The target is the addiction module antidote protein from Pseudomonadota.

Target sequence: MAKVELIPFDPAEELDTPEGIAEFLAAAFETGDSAYIVHAIGVAAKAKGMTDIAEKTGLNRQSLYRAFSEKGNPQLDTVIKVLSAFGVDLSAKLHQPENHHDSHPA

Starting antibody Fv, with each chain numbered sequentially: VH: QVQLQQSGPGLVKPSQTLSLTCAISGDSITKSGYYWNWIRQSPSRGLEWLGRIEYDGDFYNDYALSVKSRITINPDTSKNQFSLQLNSVTPEDTAVYYCARSDIILFRGELIWGQGTLVTVSS VL: DIQMTQSPSSLSASVGDRVTITCRASQTVVSFLAWYQQKPGKAPKLLIYAASKLQSGVPSRFSGSGSGTDFTLTISSLQPEDFATYYCQQYFFSSTFGQGTKVEIK

This is the structural model for those sequences.
């Protein structure tokens, strides 16, 4: 039976609050993929408005677009400033071993 | 009441450049919050997003990896238009080409399509 | 680019049947997933956005579910006008369409 209680994620509503952004980014951080993580931060920044993020961080708008583009590799300082503009802190979580389904060979 | 009107030739020879234009009425290409897309459809590939531009003080683009080396999408703010150029075409680039406006974040509102243009690549 | 794989590529069904089409993303797209219906000679019509939100004017027999990498479009009671090709599209990381599913009425 499919779960009838699935709550749709609405990116516009979820990415409008610090709580929603924190949940969204936590899921991205768990992938361990830096390109995915950088992109997810960029998605949140666009949802908040790149001009507003630039003002809050003191960063140039064009630099933000480049930093969070497909080929972007922002410095950690840039990442922390943008997270802070969302009202989100950087934190560490204990690494869970990658879930590999063939870890129990037949 | 936004409408997208496409124009451009329907026949292009192999190795040449495919060029199409999308004219915007009822809206501005410099309105923030929207992507201006090119999408094509062929029997061999189905629907294929090619790329987009957005305006936020400047124009920013994003291109599909499959065509990134051959594609250019340019705005023309004076004519309220945006164009597609696809270089070095082959018969596999034969498709119906659409321009489309989408909301930057969500497809929250209408996805607005141009009328479509069949472009045939043949000698 | 993120690859989108639809199943099945085609199906035949009778009026009144429940039809299920699946779409799998090569990496998580959260809920940035749309479903389109296309009839010959027409531009695609948006049915579902944000994985599960019904577009205005779309009949309630259409529903979407899933998040992350696995998504489903369901037509609860197939109607003759539902003969069409259906596409999924991820729009989290640029944009990528699935290859389409042709639904034929027996």
């Amino acid at each position: 039976m499919a779960k009838v209680e699935l709550i749709p994620f609405d990116p516009a509503e979820e990415l409008d609050t610090p709580e929603g952004i924190a949940e969204f980014l936590a899921a991205a951080f768990e992938t361990g993929d830096s390109a995915y993580i950088v992109h997810a931060i960029g998605v949140a920044a666009k949802a908040k408005g790149m001009t507003d993020i630039a003002e809050k961080t003191g960063l140039n708008r064009q630099s933000l677009y480049r930093a969070f583009s497909e080929k972007g590799n922002p410095q950690l300082d840039t990442v922390i400033k943008v997270l802070s503009a969302f009202g989100v802190d950087l934190s560490a979580k204990l690494h869970q071993p990658e879930n590999h389904h063939d870890s129990h060979p037949a | 009441q936004v409408q997208l009107q496409q124009s451009g030739p329907g026949l292009v020879k192999p190795s040449q450049t495919l060029s199409l234009t999308c004219a915007i009425s009822g809206d501005s290409i410099t309105k923030s919050g929207y992507y201006w897309n090119w999408i094509r459809q062929s029997p061999s590939r189905g629907l294929e997003w090619l790329g987009r531009i957005e305006y936020d003080g400047d124009f920013y683009n994003d291109y599909a990896l499959s065509v990134k080396s051959r594609i250019t999408i340019n705005p023309d703010t004076s004519k309220n238009q945006f164009s597609l150029q696809l270089n070095s075409v082959t018969p596999e680039d034969t498709a119906v080409y659409y321009c489309a406006r989408s909301d930057i974040i969500l497809f929250r509102g209408e996805l607005i399509w141009g009328q479509g243009t069949l472009v045939t690549v043949s000698s | 680019d993120i690859q989108m794989t639809q199943s099945p590529s085609s199906l035949s069904a009778s009026v009144g049947d429940r039809v299920t089409i699946t779409c799998r993303a090569s990496q998580t797209v959260v809920s940035f997933l749309a479903w389109y219906q296309q009839k010959p000679g027409k531009a695609p019509k948006l049915l579902i956005y944000a994985a599960s939100k019904l577009q205005s004017g779309v009949p309630s027999r259409f529903s979407g579910s899933g998040s992350g990498t696995d998504f489903t479009l369901t037509i609860s009671s197939l109607q003759p006008e539902d003969f069409a090709t259906y596409y999924c599209q991820q729009y989290f990381f640029s944009s990528t369409f699935g290859q389409g599913t042709k639904v034929e009425i027996k």

All structures and binding effects below were predicted computationally, not measured.

The first mutant combined heavy-chain p.Ile105Val and p.Leu106Trp with light-chain p.Phe92Leu, and its predicted effect was strongly negative. Originally, heavy-chain Ile105 rested on target Ala47, and Leu106 on target Pro11 and Ala12. Light-chain Phe92, in CDR-L3, nestled among target Phe24, Tyr36, His39, Ala40 and Val43. The mutant could not be placed reliably on the target, and no single mutation could be blamed. The starting design remained the reference.

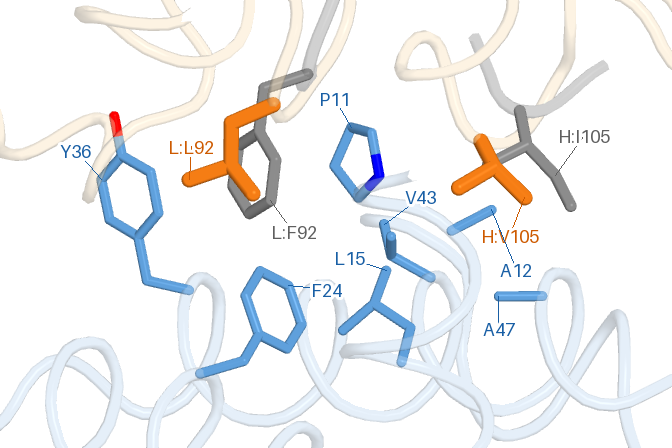
Light-chain p.Phe92Leu and heavy-chain p.Ile105Val, with old side chains gray, new ones orange and target residues, including Phe24, Tyr36, Val43 and Ala47, blue. The close-ups each come from a single predicted structure, whose polar contacts are dashed; the text follows the consensus of the predictions, so the two can differ.

Light-chain p.Val30Met, in CDR-L1, had a positive predicted effect. Valine had touched target Phe9 and Phe24; methionine kept both and also reached Ala27, Ala28 and Tyr36. Its longer, flexible side chain probably filled this hydrophobic patch better. Nearby, light-chain Ser31 gained a hydrogen bond to the backbone of target Phe9. This mutant became the reference.

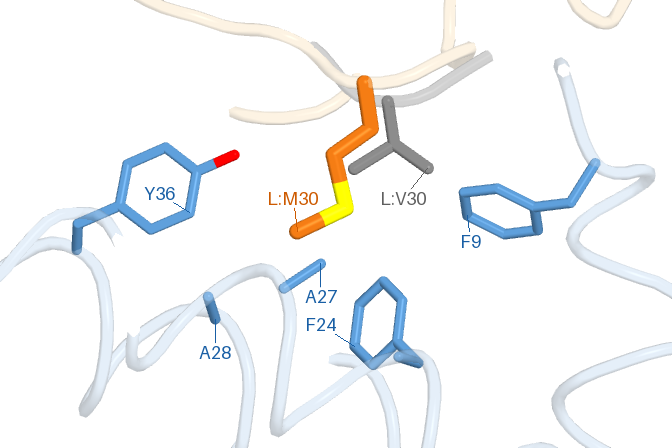
Light-chain p.Val30Met with target Phe9, Phe24, Ala27, Ala28 and Tyr36.

For light-chain p.Phe92Tyr with p.Phe93Glu, the predicted effect was strongly negative. Both phenylalanines had lain against target Tyr36 and His39, and no trustworthy binding mode emerged without them. Bringing a hydroxyl and a charge onto a largely nonpolar surface may have been costly, but their contributions could not be separated.

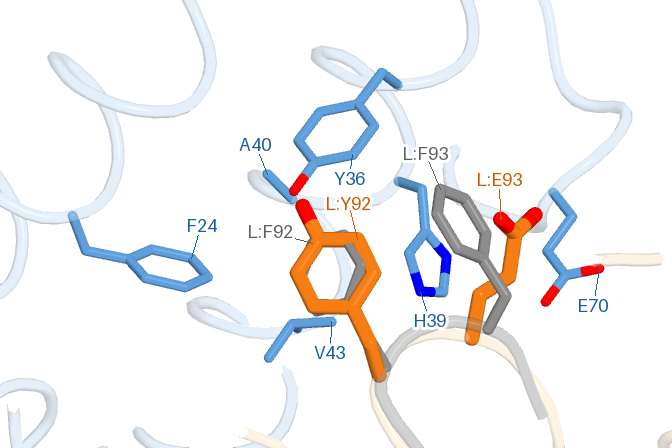
Light-chain p.Phe92Tyr and p.Phe93Glu, laid onto the reference pose, with target Phe24, Tyr36, His39, Ala40, Val43 and Glu70.

Light-chain p.Phe92Met alone gave a negative predicted effect. Methionine preserved the backbone hydrogen bond to target His39 and still touched Phe24, Tyr36 and Ala40, but lost the packing against His39 and Val43. Hydrophobicity alone was apparently insufficient, and a broad, flat ring seemed to fit better.

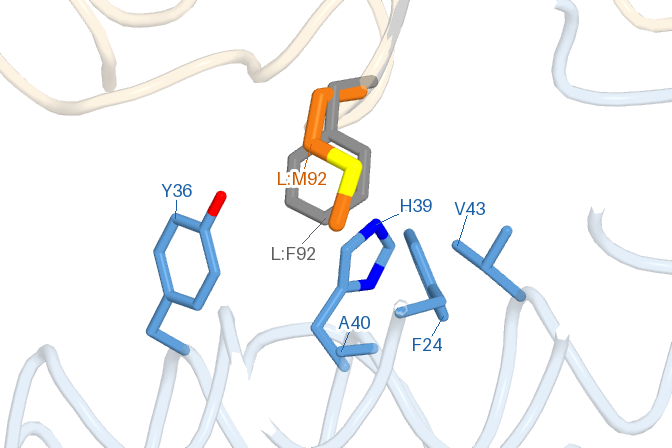
Light-chain p.Phe92Met with target Phe24, Tyr36, His39, Ala40 and Val43.

Heavy-chain p.Gly57Glu and p.Leu106Val came with light-chain p.Met30Leu, and the predicted effect was negative. Heavy-chain Glu57, in CDR-H2, formed a salt bridge with target Arg61, which glycine had only grazed. However, the shorter heavy-chain Val106 lost target Pro11 and Ala12, while light-chain Leu30 retained only target Phe24 and Ala27. The lost packing may have outweighed the new charge pair.

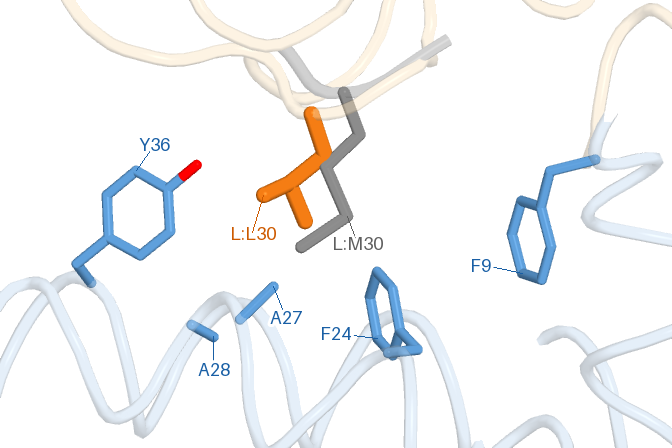
Light-chain p.Met30Leu with target Phe9, Phe24, Ala27, Ala28 and Tyr36.

The predicted effect of heavy-chain p.Arg108Ile, in CDR-H3, was neutral. Arginine had touched target Ala12 and hydrogen-bonded to its backbone, whereas isoleucine made no lasting contact. Those arginine contacts therefore seemed to offer little net benefit, and the reference stayed as it was.

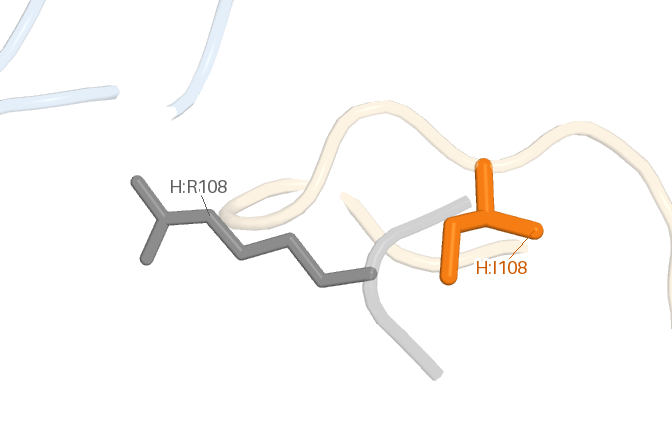
Heavy-chain p.Arg108Ile, with the old binder laid onto the new pose and no target residue near enough to draw.

Combining heavy-chain p.Asp56Thr with light-chain p.Ser31Trp and p.Phe92Tyr produced a strongly negative predicted effect. The binder shifted, and heavy-chain Thr56 lacked the aspartate's hydrogen bonds to target Thr51 and Tyr65. Light-chain Trp31 spread across target Phe9, Pro11 and Phe24 but gave up serine's hydrogen bond. Light-chain Tyr92 bonded to the backbones of target Tyr36 and Ala40 while losing its packing against Phe24, Ala40 and Val43. Both mutants containing Tyr92 had now fared badly, although neither isolated it.

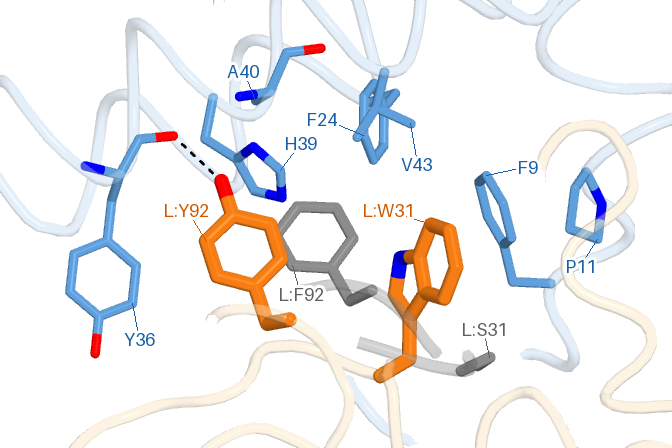
Light-chain p.Phe92Tyr and p.Ser31Trp with target residues including Phe9, Pro11, Phe24, Tyr36 and His39.

Heavy-chain p.Leu106Lys and p.Arg108Met, together with light-chain p.Phe93Met, had a positive predicted effect. Light-chain Met93 kept the contacts with target Tyr36 and His39 and added Glu70. Both heavy-chain positions actually lost contact: Lys106 only brushed target Ala12, and Met108 had no stable partner. Between them, however, heavy-chain Phe107 gained target Leu15, so CDR-H3 may have settled more favorably. The contacts did not reveal which mutation helped, and all three entered the reference.

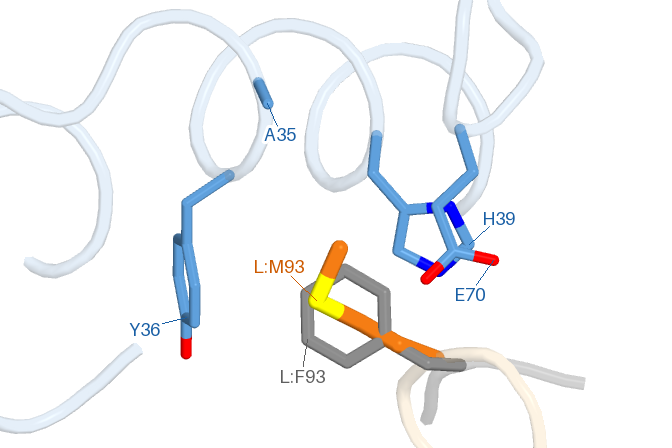
Light-chain p.Phe93Met with target Ala35, Tyr36, His39 and Glu70.

With light-chain p.Met30Thr and p.Lys53Tyr, the predicted effect was strongly negative. The small, polar threonine held on to target Phe24 but no longer reached Ala27, Ala28 or Tyr36. In CDR-L2, Tyr53 still leaned on target Asp10 but could not replace lysine's salt bridge. Either loss, or both, could have accounted for the result.

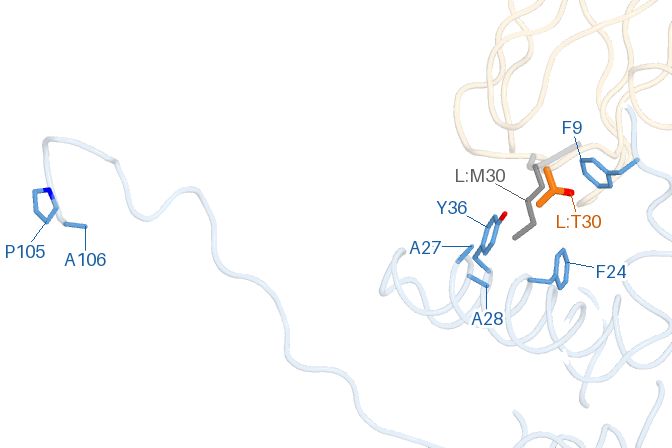
Light-chain p.Met30Thr with target residues including Phe9, Phe24, Ala27, Ala28 and Tyr36.

Heavy-chain p.Ile105Lys was neutral in its predicted effect. In this reference, isoleucine only skimmed target Ala12, and lysine did the same. Such a peripheral position could presumably accept a charge at little cost. The reference kept isoleucine.

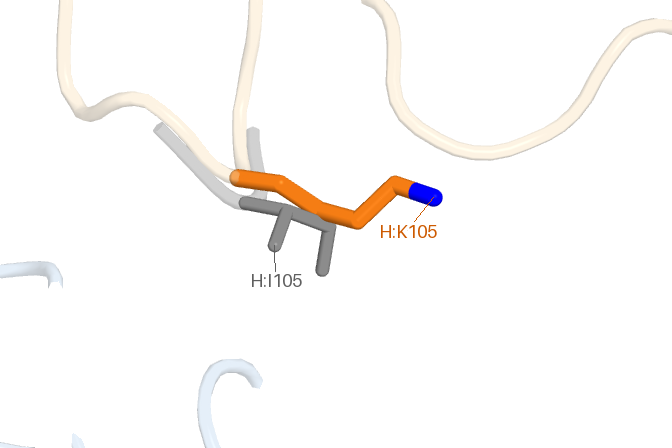
Heavy-chain p.Ile105Lys, with no target residue close enough to show.

The heavy-chain reversion p.Met108Arg had a strongly negative predicted effect. Neither residue engaged the target consistently, so direct contacts did not explain it. Elsewhere, heavy-chain Asp58 lost a salt bridge to target Arg61, and heavy-chain Tyr60 lost contact with target Gln62, suggesting an indirect influence. Methionine was favored over arginine here, but the neutral isoleucine result in the earlier reference argued against a general benefit from removing arginine.

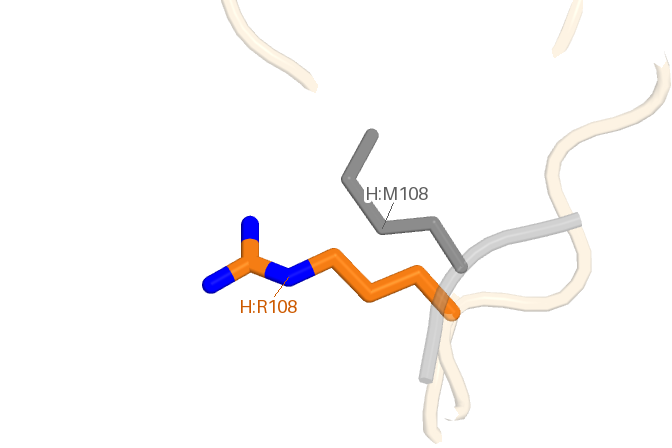
Heavy-chain p.Met108Arg, with no target residue within drawing range.

Light-chain p.Thr28Tyr made essentially no predicted difference. Tyrosine added a contact with target Val4 and kept both the packing and the backbone hydrogen bond to target Tyr36. That bond needed no particular side chain, which may explain the tolerance. The mutation was not carried forward.

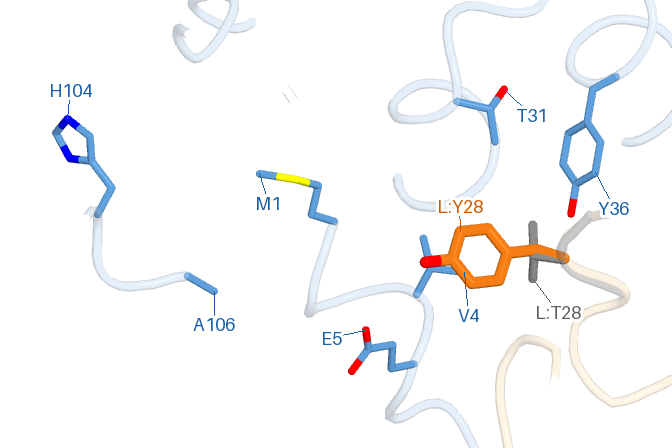
Light-chain p.Thr28Tyr with target residues including Val4, Glu5, Thr31 and Tyr36.

Pairing heavy-chain p.Ile105Lys with light-chain p.Met93Phe gave a positive predicted effect. Heavy-chain Lys105 now lay against target Ala47, where isoleucine had merely skimmed Ala12. The restored light-chain Phe93 kept target Tyr36 and His39 but dropped Glu70, and its neighbor Phe92 regained target Val43. Since the lysine alone had been neutral, the gain probably came from the phenylalanine or from the combination. Both mutations joined the reference.

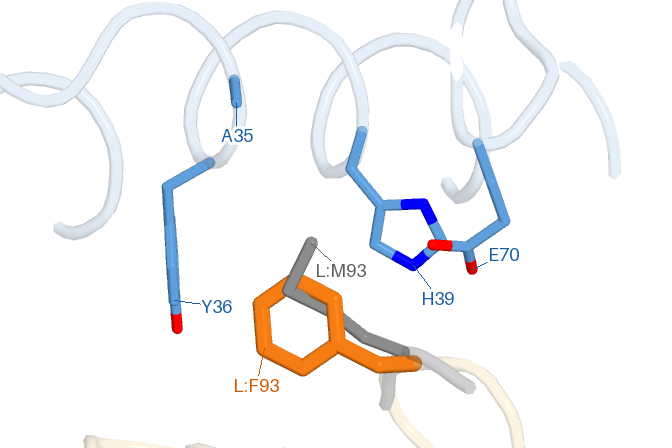
Light-chain p.Met93Phe with target Ala35, Tyr36, His39 and Glu70.

For heavy-chain p.Gly57Lys, the predicted effect was neutral. Unlike glycine, lysine packed against target Thr51 and Arg61 and formed a salt bridge with Glu55, but it also brought a positive charge close to Arg61. Attraction and repulsion may have roughly canceled, and glycine stayed in the reference.

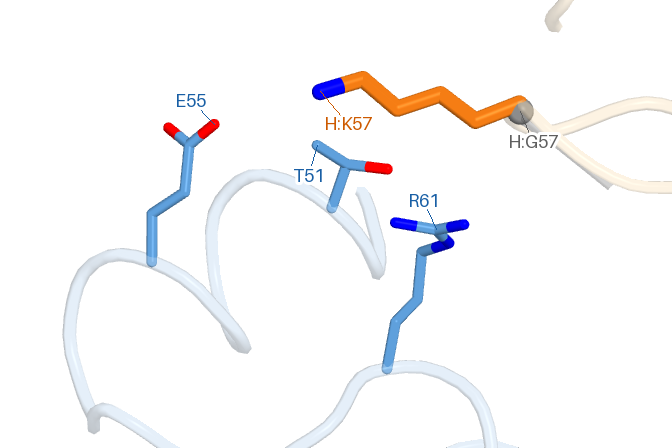
Heavy-chain p.Gly57Lys with target Thr51, Glu55 and Arg61.

Heavy-chain p.Tyr60Ser, in CDR-H2, had a strongly negative predicted effect. Tyrosine had hydrogen-bonded to target Arg61 and covered Gln62 and Tyr65, whereas serine scarcely reached Tyr65. Heavy-chain Glu54 also lost its packing against target Tyr65, and heavy-chain Asp58 its salt bridge to target Arg61. The ring seemed both to supply contact and to support the surrounding polar network, and the reference retained it.

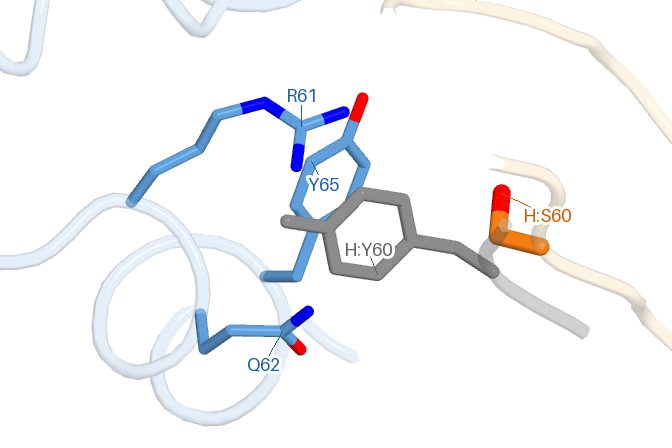
Heavy-chain p.Tyr60Ser with target Arg61, Gln62 and Tyr65.

The best design overall carried light-chain p.Val30Met and heavy-chain p.Ile105Lys, p.Leu106Lys and p.Arg108Met. Relative to the start, their combined predicted effect was strongly positive, and the interface was modelled with confidence.

Final sequence: VH: QVQLQQSGPGLVKPSQTLSLTCAISGDSITKSGYYWNWIRQSPSRGLEWLGRIEYDGDFYNDYALSVKSRITINPDTSKNQFSLQLNSVTPEDTAVYYCARSDIKKFMGELIWGQGTLVTVSS VL: DIQMTQSPSSLSASVGDRVTITCRASQTVMSFLAWYQQKPGKAPKLLIYAASKLQSGVPSRFSGSGSGTDFTLTISSLQPEDFATYYCQQYFFSSTFGQGTKVEIK

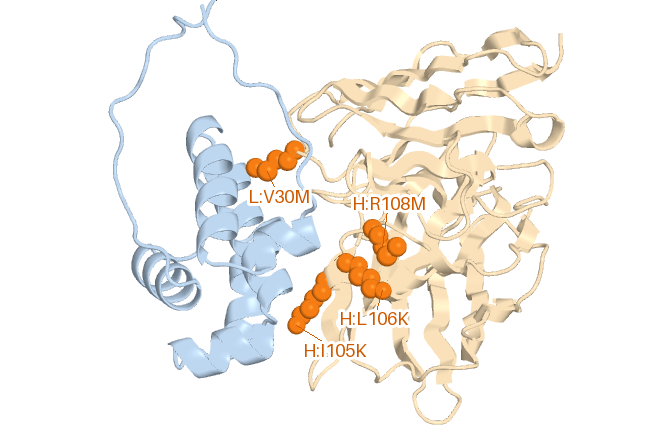
The whole final complex, with the target pale blue, the binder pale orange and side chains that differ from the start as orange spheres.

The predictions favored generous hydrophobic coverage of the target's helical surface around Phe24, Tyr36, His39 and Val43. That meant a long, flexible methionine at light-chain 30 and phenylalanine at light-chain 92, and probably at 93 too. In CDR-H3, Phe107 covered target Pro11, Ala12, Leu15, Val43 and Ala47, while methionine was preferred to arginine at heavy-chain 108 despite having no persistent contact.

On the polar surface, they favored tyrosine at heavy-chain 60, against target Arg61, Gln62 and Tyr65. The best model also paired heavy-chain Glu54 and Asp58 with target Lys46 and Arg61, respectively, heavy-chain Asp56 with target Thr51 and Tyr65, and light-chain Lys53 with target Asp10, though none of these was tested alone.

The predictions argued against shrinking heavy-chain Tyr60 or replacing light-chain Phe92. Less directly, the combined mutants cautioned against shorter side chains at light-chain 30 and polar groups at light-chain 92 and 93. Extra contacts at light-chain 28 and heavy-chain 57 brought no predicted gain.